# Shaping a minibinder for ThiS

Our target is the sulfur carrier protein ThiS from Staphylococcus: MVNTKEVSLMNLNINGDAFEIDRLMTIAELIECLEIEGKRIAIELNGQVIKRSLWPTYTLSDNDQIEILEFVGGG

We begin with this 79-residue minibinder: SPLGLSAEELLAVLREISELYERASNNPALYREAERLYRSIPASAFDVAIEEEDDELLEELVRAGKLRKRMVRIYERRQ

Predicted starting complex, target first:
Amino acid sequence: MVNTKEVSLMNLNINGDAFEIDRLMTIAELIECLEIEGKRIAIELNGQVIKRSLWPTYTLSDNDQIEILEFVGGG
Amino acid sequence: SPLGLSAEELLAVLREISELYERASNNPALYREAERLYRSIPASAFDVAIEEEDDELLEELVRAGKLRKRMVRIYERRQ
């Protein structure tokens, strides 16, 4: 019998690092949780670019592979 | 100057950056040229690309960004 608190809803991979969440989240909620909502970013999920307009309604799934890309302009 | 790049100009620059980074893993001169081009892009141009909803521009932005991330790791000597 496995009696652990690790009965989590999902495991994510974000930029190569394991990340565990304990509830359903959208991409927008993840960005808020990571405190990056003010940055110039793009999101690739499982090899597919997910447009910013979809972030509030796109629900993450277990084992999603997420690449967060930040763009820092000239100078 | 507050001048931004047009979508066509930005797409062309991103494609050139990607081509340079693809070939840069064992060629530091190509890495340096790609970095020079990347740093020439005004921040506002990235905002336009991210918000444009043009699939081609956004996909090329992401492709260049992924390639750059990989090349920066190689050349900037992170332990």
């Amino acid at each position: 019998m496995v009696n652990t608190k690790e009965v989590s809803l999902m495991n994510l991979n974000i930029n190569g690092d394991a990340f565990e969440i304990d509830r359903l989240m959208t991409i927008a909620e993840l960005i808020e949780c990571l405190e990056i909502e003010g940055k110039r970013i793009a999101i690739e999920l499982n090899g597919q670019v997910i447009k910013r307009s979809l972030w509030p309604t796109y629900t993450l799934s277990d084992n999603d592979q997420i690449e967060i890309l930040e763009f820092v302009g000239g100078g | 100057s507050p001048l931004g790049l047009s979508a066509e100009e930005l797409l062309a620059v991103l494609r050139e950056i990607s081509e340079l980074y693809e070939r840069a893993s064992n060629n530091p001169a190509l890495y340096r040229e790609a970095e020079r081009l990347y740093r020439s892009i005004p921040a506002s141009a990235f905002d336009v690309a991210i918000e444009e909803e043009d699939d081609e521009l956004l996909e090329e932005l992401v492709r260049a960004g992924k390639l750059r991330k990989r090349m920066v790791r190689i050349y900037e000597r992170r332990q």

Let's look at the site. The target offers nonpolar side chains at Ile41, Val49, Leu69 and Phe71, positive charges at Arg40 and Lys51, negative charges at Glu44 and Glu67, and a tail running from Gly73 to Gly75. The binder meets these with helices 2, 3 and 4 and their connecting loops.

All structures and binding effects here are model predictions, and experiments might show something different. Each step makes swaps in the best binder so far, which we call the reference. Residues are the binder's unless I assign them to the target.

## Step 1: A43P, I50L

Predicted binding under A43P and I50L is improved. In helix 3, Pro43 keeps the backbone hydrogen bond to target Arg40 and adds contact with target Gly74. Leu50, branching farther from the backbone than isoleucine, still meets target Arg40 and Ile41 and now reaches Ala42. Either swap could be responsible, and both enter the reference.

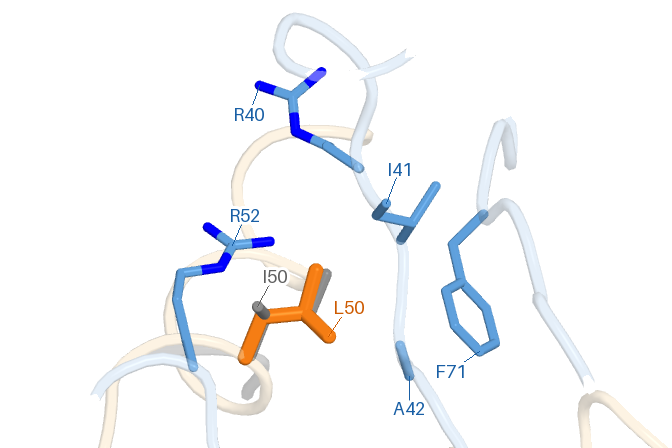
I50L, with the old side chain gray, the new one orange, and target residues including Arg40, Ile41 and Ala42 blue. Dashes in these pictures mark polar contacts in a single prediction; the discussion ignores those that don't recur across predictions.

## Step 2: P42L, L50K

The binder with P42L and L50K is a much weaker predicted hit than the reference. Loop residue Leu42 finds target Phe71, but Lys50 leaves leucine's partners and lies against target Arg52, where like charges probably repel. Tyr38 also loses its hydrogen bonds to the target backbone. We keep neither swap.

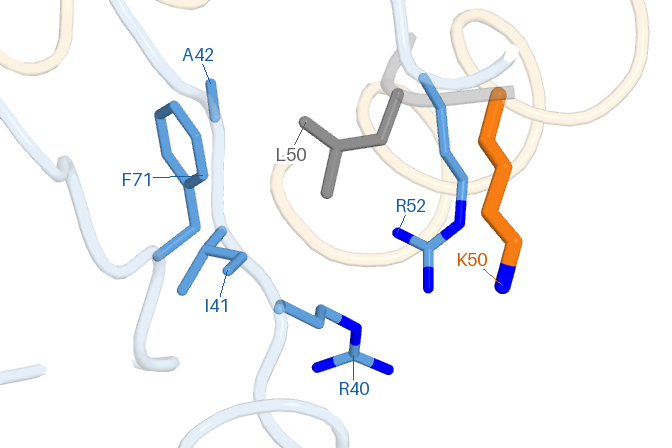
L50K beside target Arg40, Ile41, Ala42 and Arg52.

## Step 3: R39L, L61W, V62S

R39L, L61W and V62S: a far worse binder in the prediction, with no reliable placement on the target. In the reference, which stays, Arg39 bonds backbone to backbone with target Gly75, while Leu61 and Val62 in helix 4 cover target Phe71, Val49 and Leu69. Bulky tryptophan and small, polar serine may fit that greasy surface poorly.

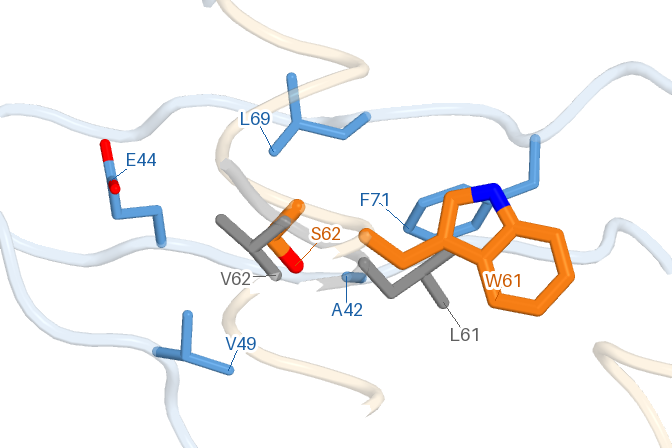
V62S and L61W with target Val49, Leu69 and Phe71.

## Step 4: R39K, I41V

R39K with I41V is likely very detrimental to binding, relative to the reference. Both original residues make backbone hydrogen bonds to the target's tail, and the variant cannot be placed with confidence. Those contacts don't explain why such conservative swaps cost so much. We drop both.

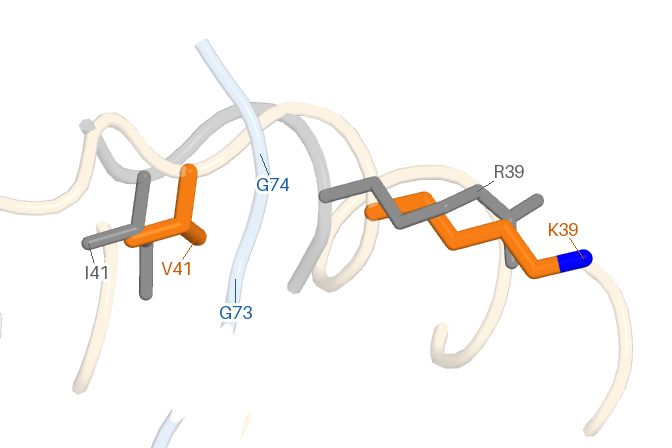
R39K and I41V laid onto the earlier pose, near target Gly73 and Gly74.

## Step 5: R39G, E53A

Note that R39G with E53A greatly weakens predicted affinity. Arg39 had bonded to the target's tail and Glu53 had only grazed target Lys51; now the binding position is uncertain. Flexible glycine might loosen helix 2, though we cannot separate the swaps. The reference stands.

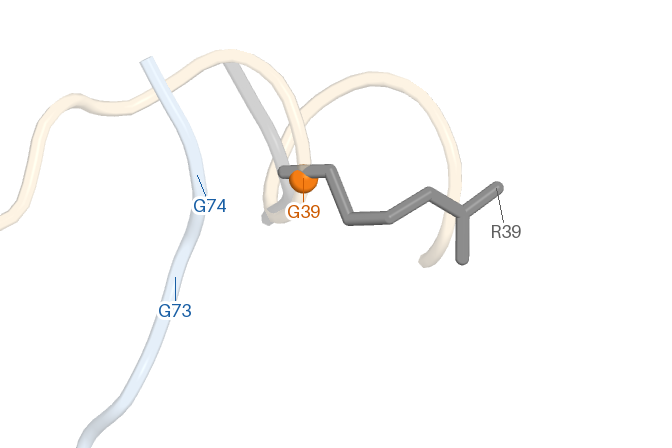
R39G laid onto the earlier pose, near target Gly73 and Gly74.

## Step 6: Y38R, P43K, E59D

Modelled binding under Y38R, P43K and E59D is severely impaired, and no trustworthy complex emerges. In the reference, Tyr38 and Pro43 hold the target's tail, and Glu59 rests against target Val49. The swaps remove two rings, shorten an acid and may put a positive charge near target Arg40. We discard them.

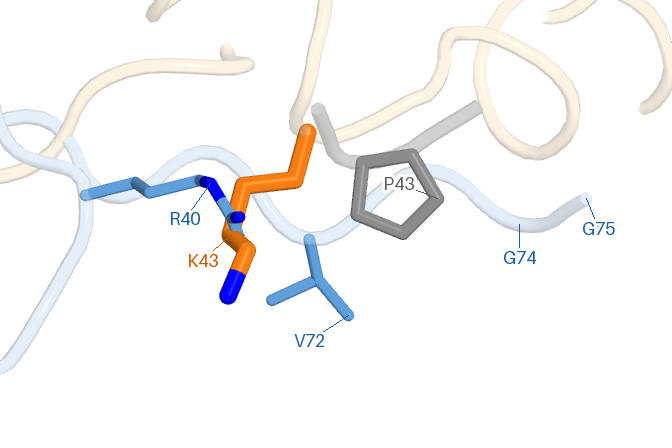
P43K laid onto the earlier pose, with target Arg40, Val72 and Gly74.

## Step 7: E51P, L61V

With E51P and L61V, we get a weaker predicted hit. Val61 still touches target Phe71, while position 51 gives up only a faint contact with target Arg52. Proline may distort helix 3 here, and elsewhere contacts with target Gly73 and Val49 are lost. Neither swap stays.

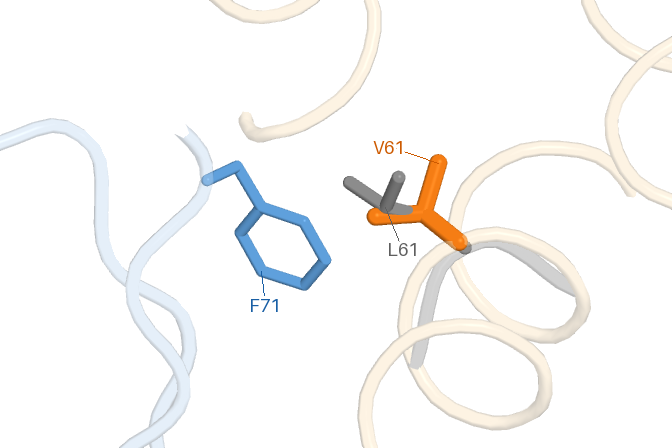
L61V beside target Phe71.

## Step 8: R39Y, F46Y, E59Q

R39Y, F46Y and E59Q: a worse binder, as computed. Tyr46 keeps phenylalanine's partners, target Phe71 and Gly73. Tyr39 shifts its backbone bond to target Gly74 and leans on target Gly73, which Tyr38 releases. Gln59 now just brushes target Val49. The losses seem to outweigh the gains, so the reference holds.

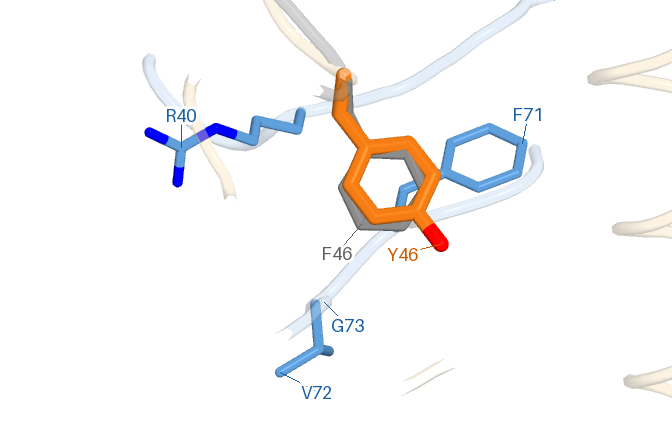
F46Y with target Phe71, Val72 and Gly73.

## Step 9: R39N, I41Y, F46V

Together, R39N, I41Y and F46V are expected to be very detrimental to binding, and we get no dependable bound structure. Valine removes the ring that lay against target Phe71 and Gly73, while Tyr41 may crowd the loop holding the target's tail. We leave all three behind.

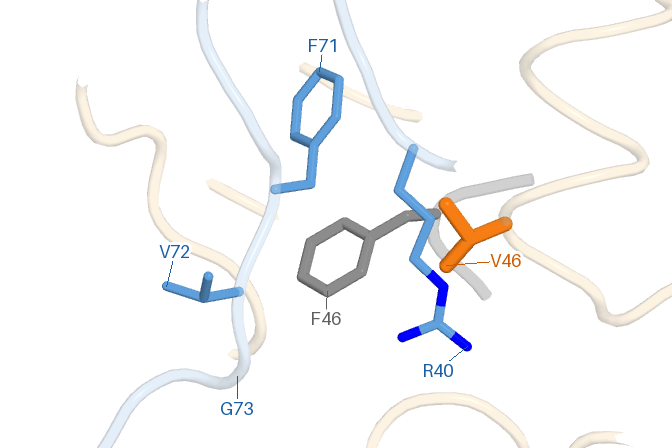
F46V with target Phe71, Val72 and Gly73.

## Step 10: P43L, E52G, G65K

Note that P43L, E52G and G65K improve predicted affinity. Leu43 trades proline's backbone bond and Gly74 contact on the target for packing against its Arg40, Val72 and Gly73. Where Gly65 hardly reached the target, Lys65 stretches across its Leu69 and Phe71 and hydrogen-bonds to its Glu70 backbone. Position 52 has no lasting contact before or after.

Tyr38 loses its hydrogen bonds to the target, so I infer that the added packing more than compensates. All three swaps join the reference.

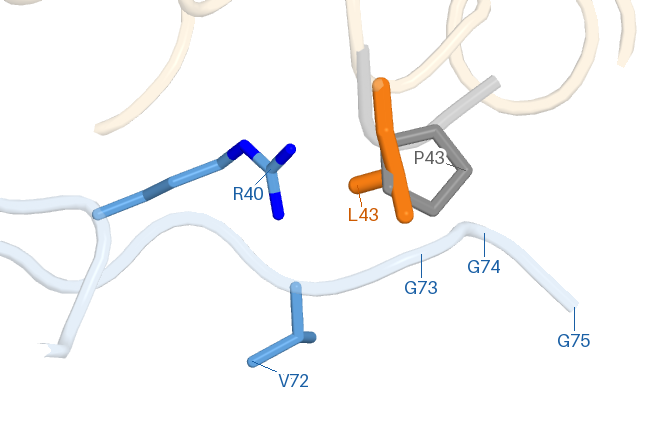
P43L among target Arg40, Val72, Gly73 and Gly74.

## Step 11: F46I, K65N, K69M

Computed binding under F46I, K65N and K69M is impaired. Ile46 still meets target Phe71. The shorter Asn65 keeps the bond to target Glu70 but misses target Leu69, and neutral Met69 forfeits the salt bridge to target Glu67. Either loss could matter, and we retain the reference.

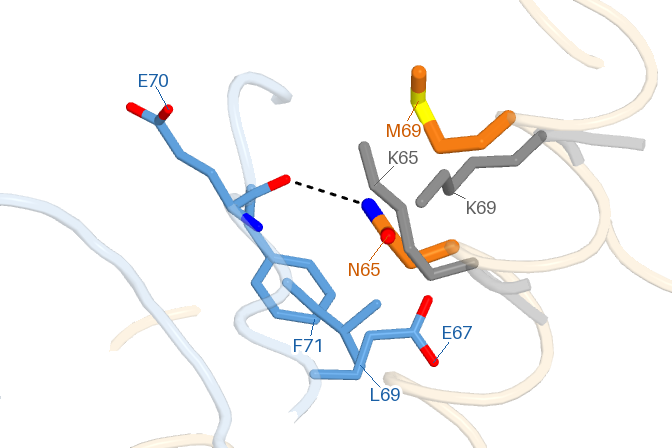
K65N and K69M with target Glu67, Leu69, Glu70 and Phe71.

## Step 12: F46E, L50I, E53M

The binder with F46E, L50I and E53M is modelled as a weaker hit. Glu46 gains a salt bridge to target Arg40, but Ile50 loses target Ala42, and Met53 gives up the polar links to target Lys51 and Ser53. The new charge pair apparently cannot cover those costs, so we pass.

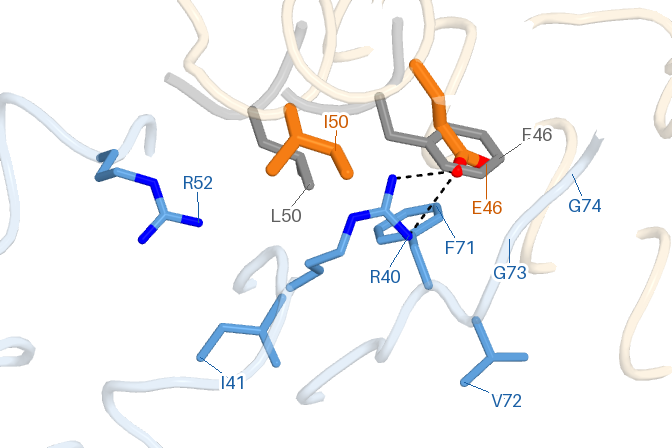
L50I and F46E with target Arg40, Ile41 and Phe71.

## Step 13: R39S, D55N, L61R

R39S, D55N and L61R: a far worse predicted binder, whose placement is unresolved. Ser39 shortens a residue that touched target Gly74, Asn55 removes the charge paired with target Lys51, and Arg61 brings charge where leucine met target Phe71. The last two look chemically costly. Nothing carries forward.

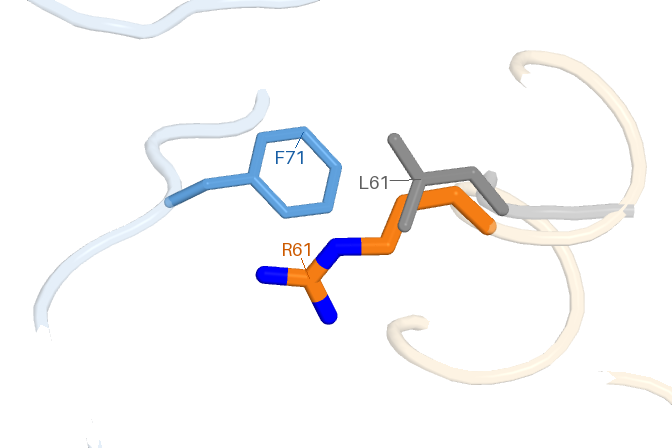
L61R laid onto the earlier pose, beside target Phe71.

## Step 14: Y38L, E51R, L61I

Relative to the reference, Y38L, E51R and L61I are predicted to be strongly detrimental. Locally, little changes: position 38 loses a glancing contact, Arg51 skims target Arg52, and Ile61 still meets target Phe71. But Phe46 releases that same ring and Glu53 releases target Lys51, suggesting an indirect effect. We reject the set.

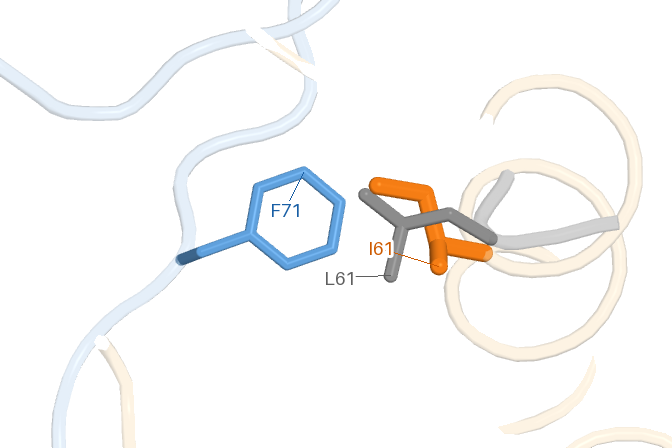
L61I beside target Phe71.

## Step 15: R39L, L43Y, D47Y

Note that R39L, L43Y and D47Y weaken expected affinity. Leu39 only grazes target Gly74, and Tyr43 keeps target Gly73 but loses Arg40 and Val72. Tyr47 exchanges the salt bridge with target Arg40 for a hydrogen bond to the target's Phe71 backbone, plausibly a poor trade. The reference remains.

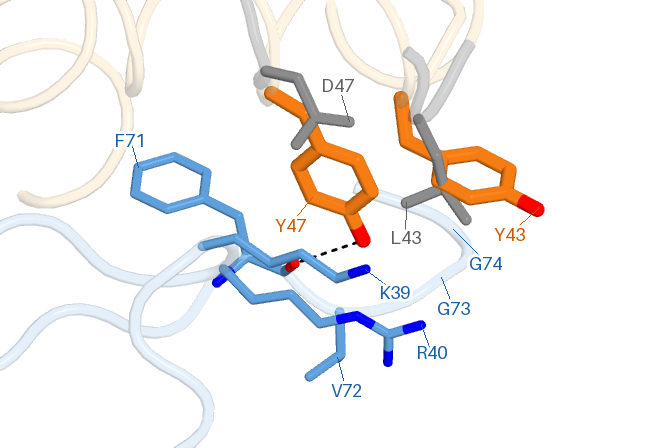
L43Y and D47Y with target Arg40, Phe71, Val72 and Gly73.

## Step 16: L61K, K65Y, K66R

Predicted binding under L61K, K65Y and K66R is heavily impaired. Arg66 preserves the salt bridge to target Glu44, but Lys61 brings charge toward target Phe71, and Tyr65 loses the bond to target Glu70. Helix 3 seems to shift too: Leu50 loses its partners while Val48 picks up target Lys39 and Arg52. We keep none of these.

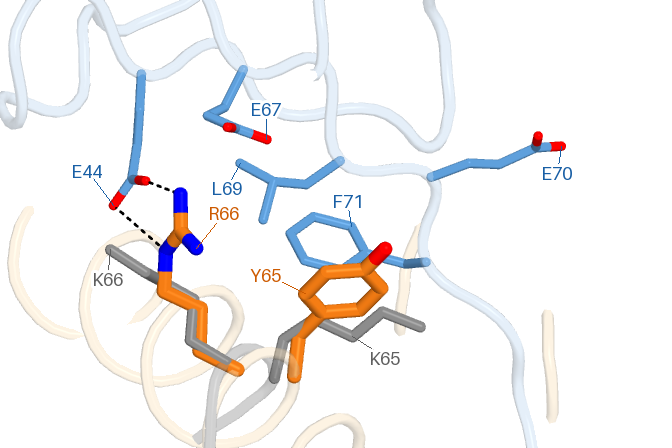
K65Y and K66R with target Glu44, Leu69, Glu70 and Phe71.

## Step 17: R39N, D54N

The binder with R39N and D54N is predicted to be a hit comparable to the reference. Asn39 touches the target's tail more lightly than arginine, and loop position 54 has no stable contact either way. So arginine seems dispensable at 39, which points toward I41Y or F46V as the trouble in step 9. The reference is unchanged.

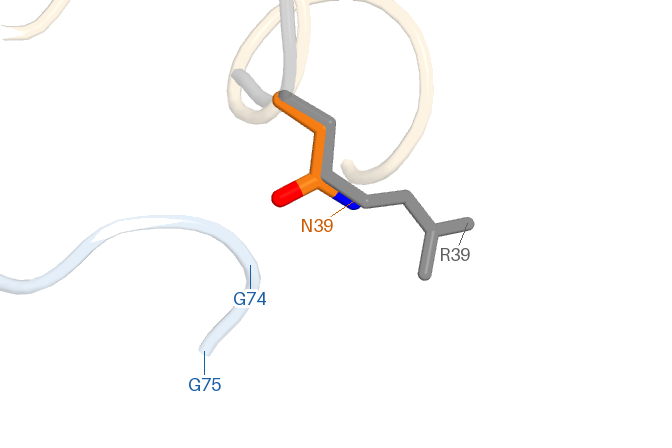
R39N beside target Gly74 and Gly75.

## What this target wants

Our best design comes from step 10 and is predicted to bind far better than the start. Overall, it carries A43L, I50L, E52G and G65K.

Here is its sequence: SPLGLSAEELLAVLREISELYERASNNPALYREAERLYRSIPLSAFDVALEGEDDELLEELVRAKKLRKRMVRIYERRQ

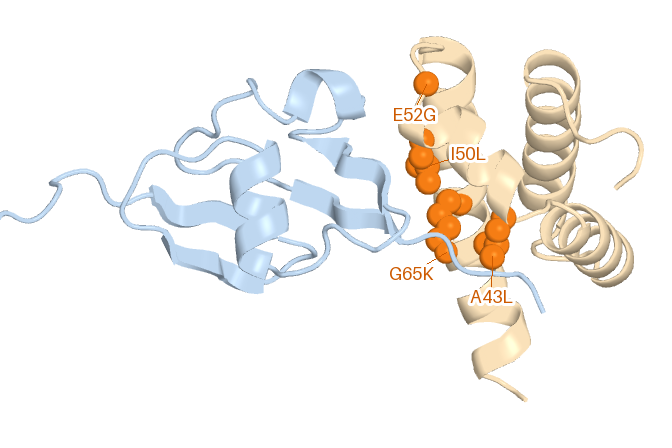
The final complex, with the target pale blue, the binder pale orange, and side chains that differ from the start as orange spheres.

The predictions favor a nonpolar center. Phe46, Leu50 and Leu61 gather around target Phe71, Leu58 and Val62 cover target Val49, and Leu43 lies against the start of the target's tail. At 65, they favor a long side chain with a hydrogen-bonding tip, able to cross target Leu69 and reach the backbone beyond.

Around that center, they favor complementary charges: Asp47 for target Arg40, Glu53 and Asp55 for target Lys51, Lys66 for target Glu44, and Lys69 for target Glu67.

They disfavor removing those pairs, putting positive charge at 50 or 61, and replacing Tyr38, Ile41, Phe46 or Leu61, while asparagine is tolerated at 39 and 54. Because every step combines swaps, each preference at a single position remains an inference.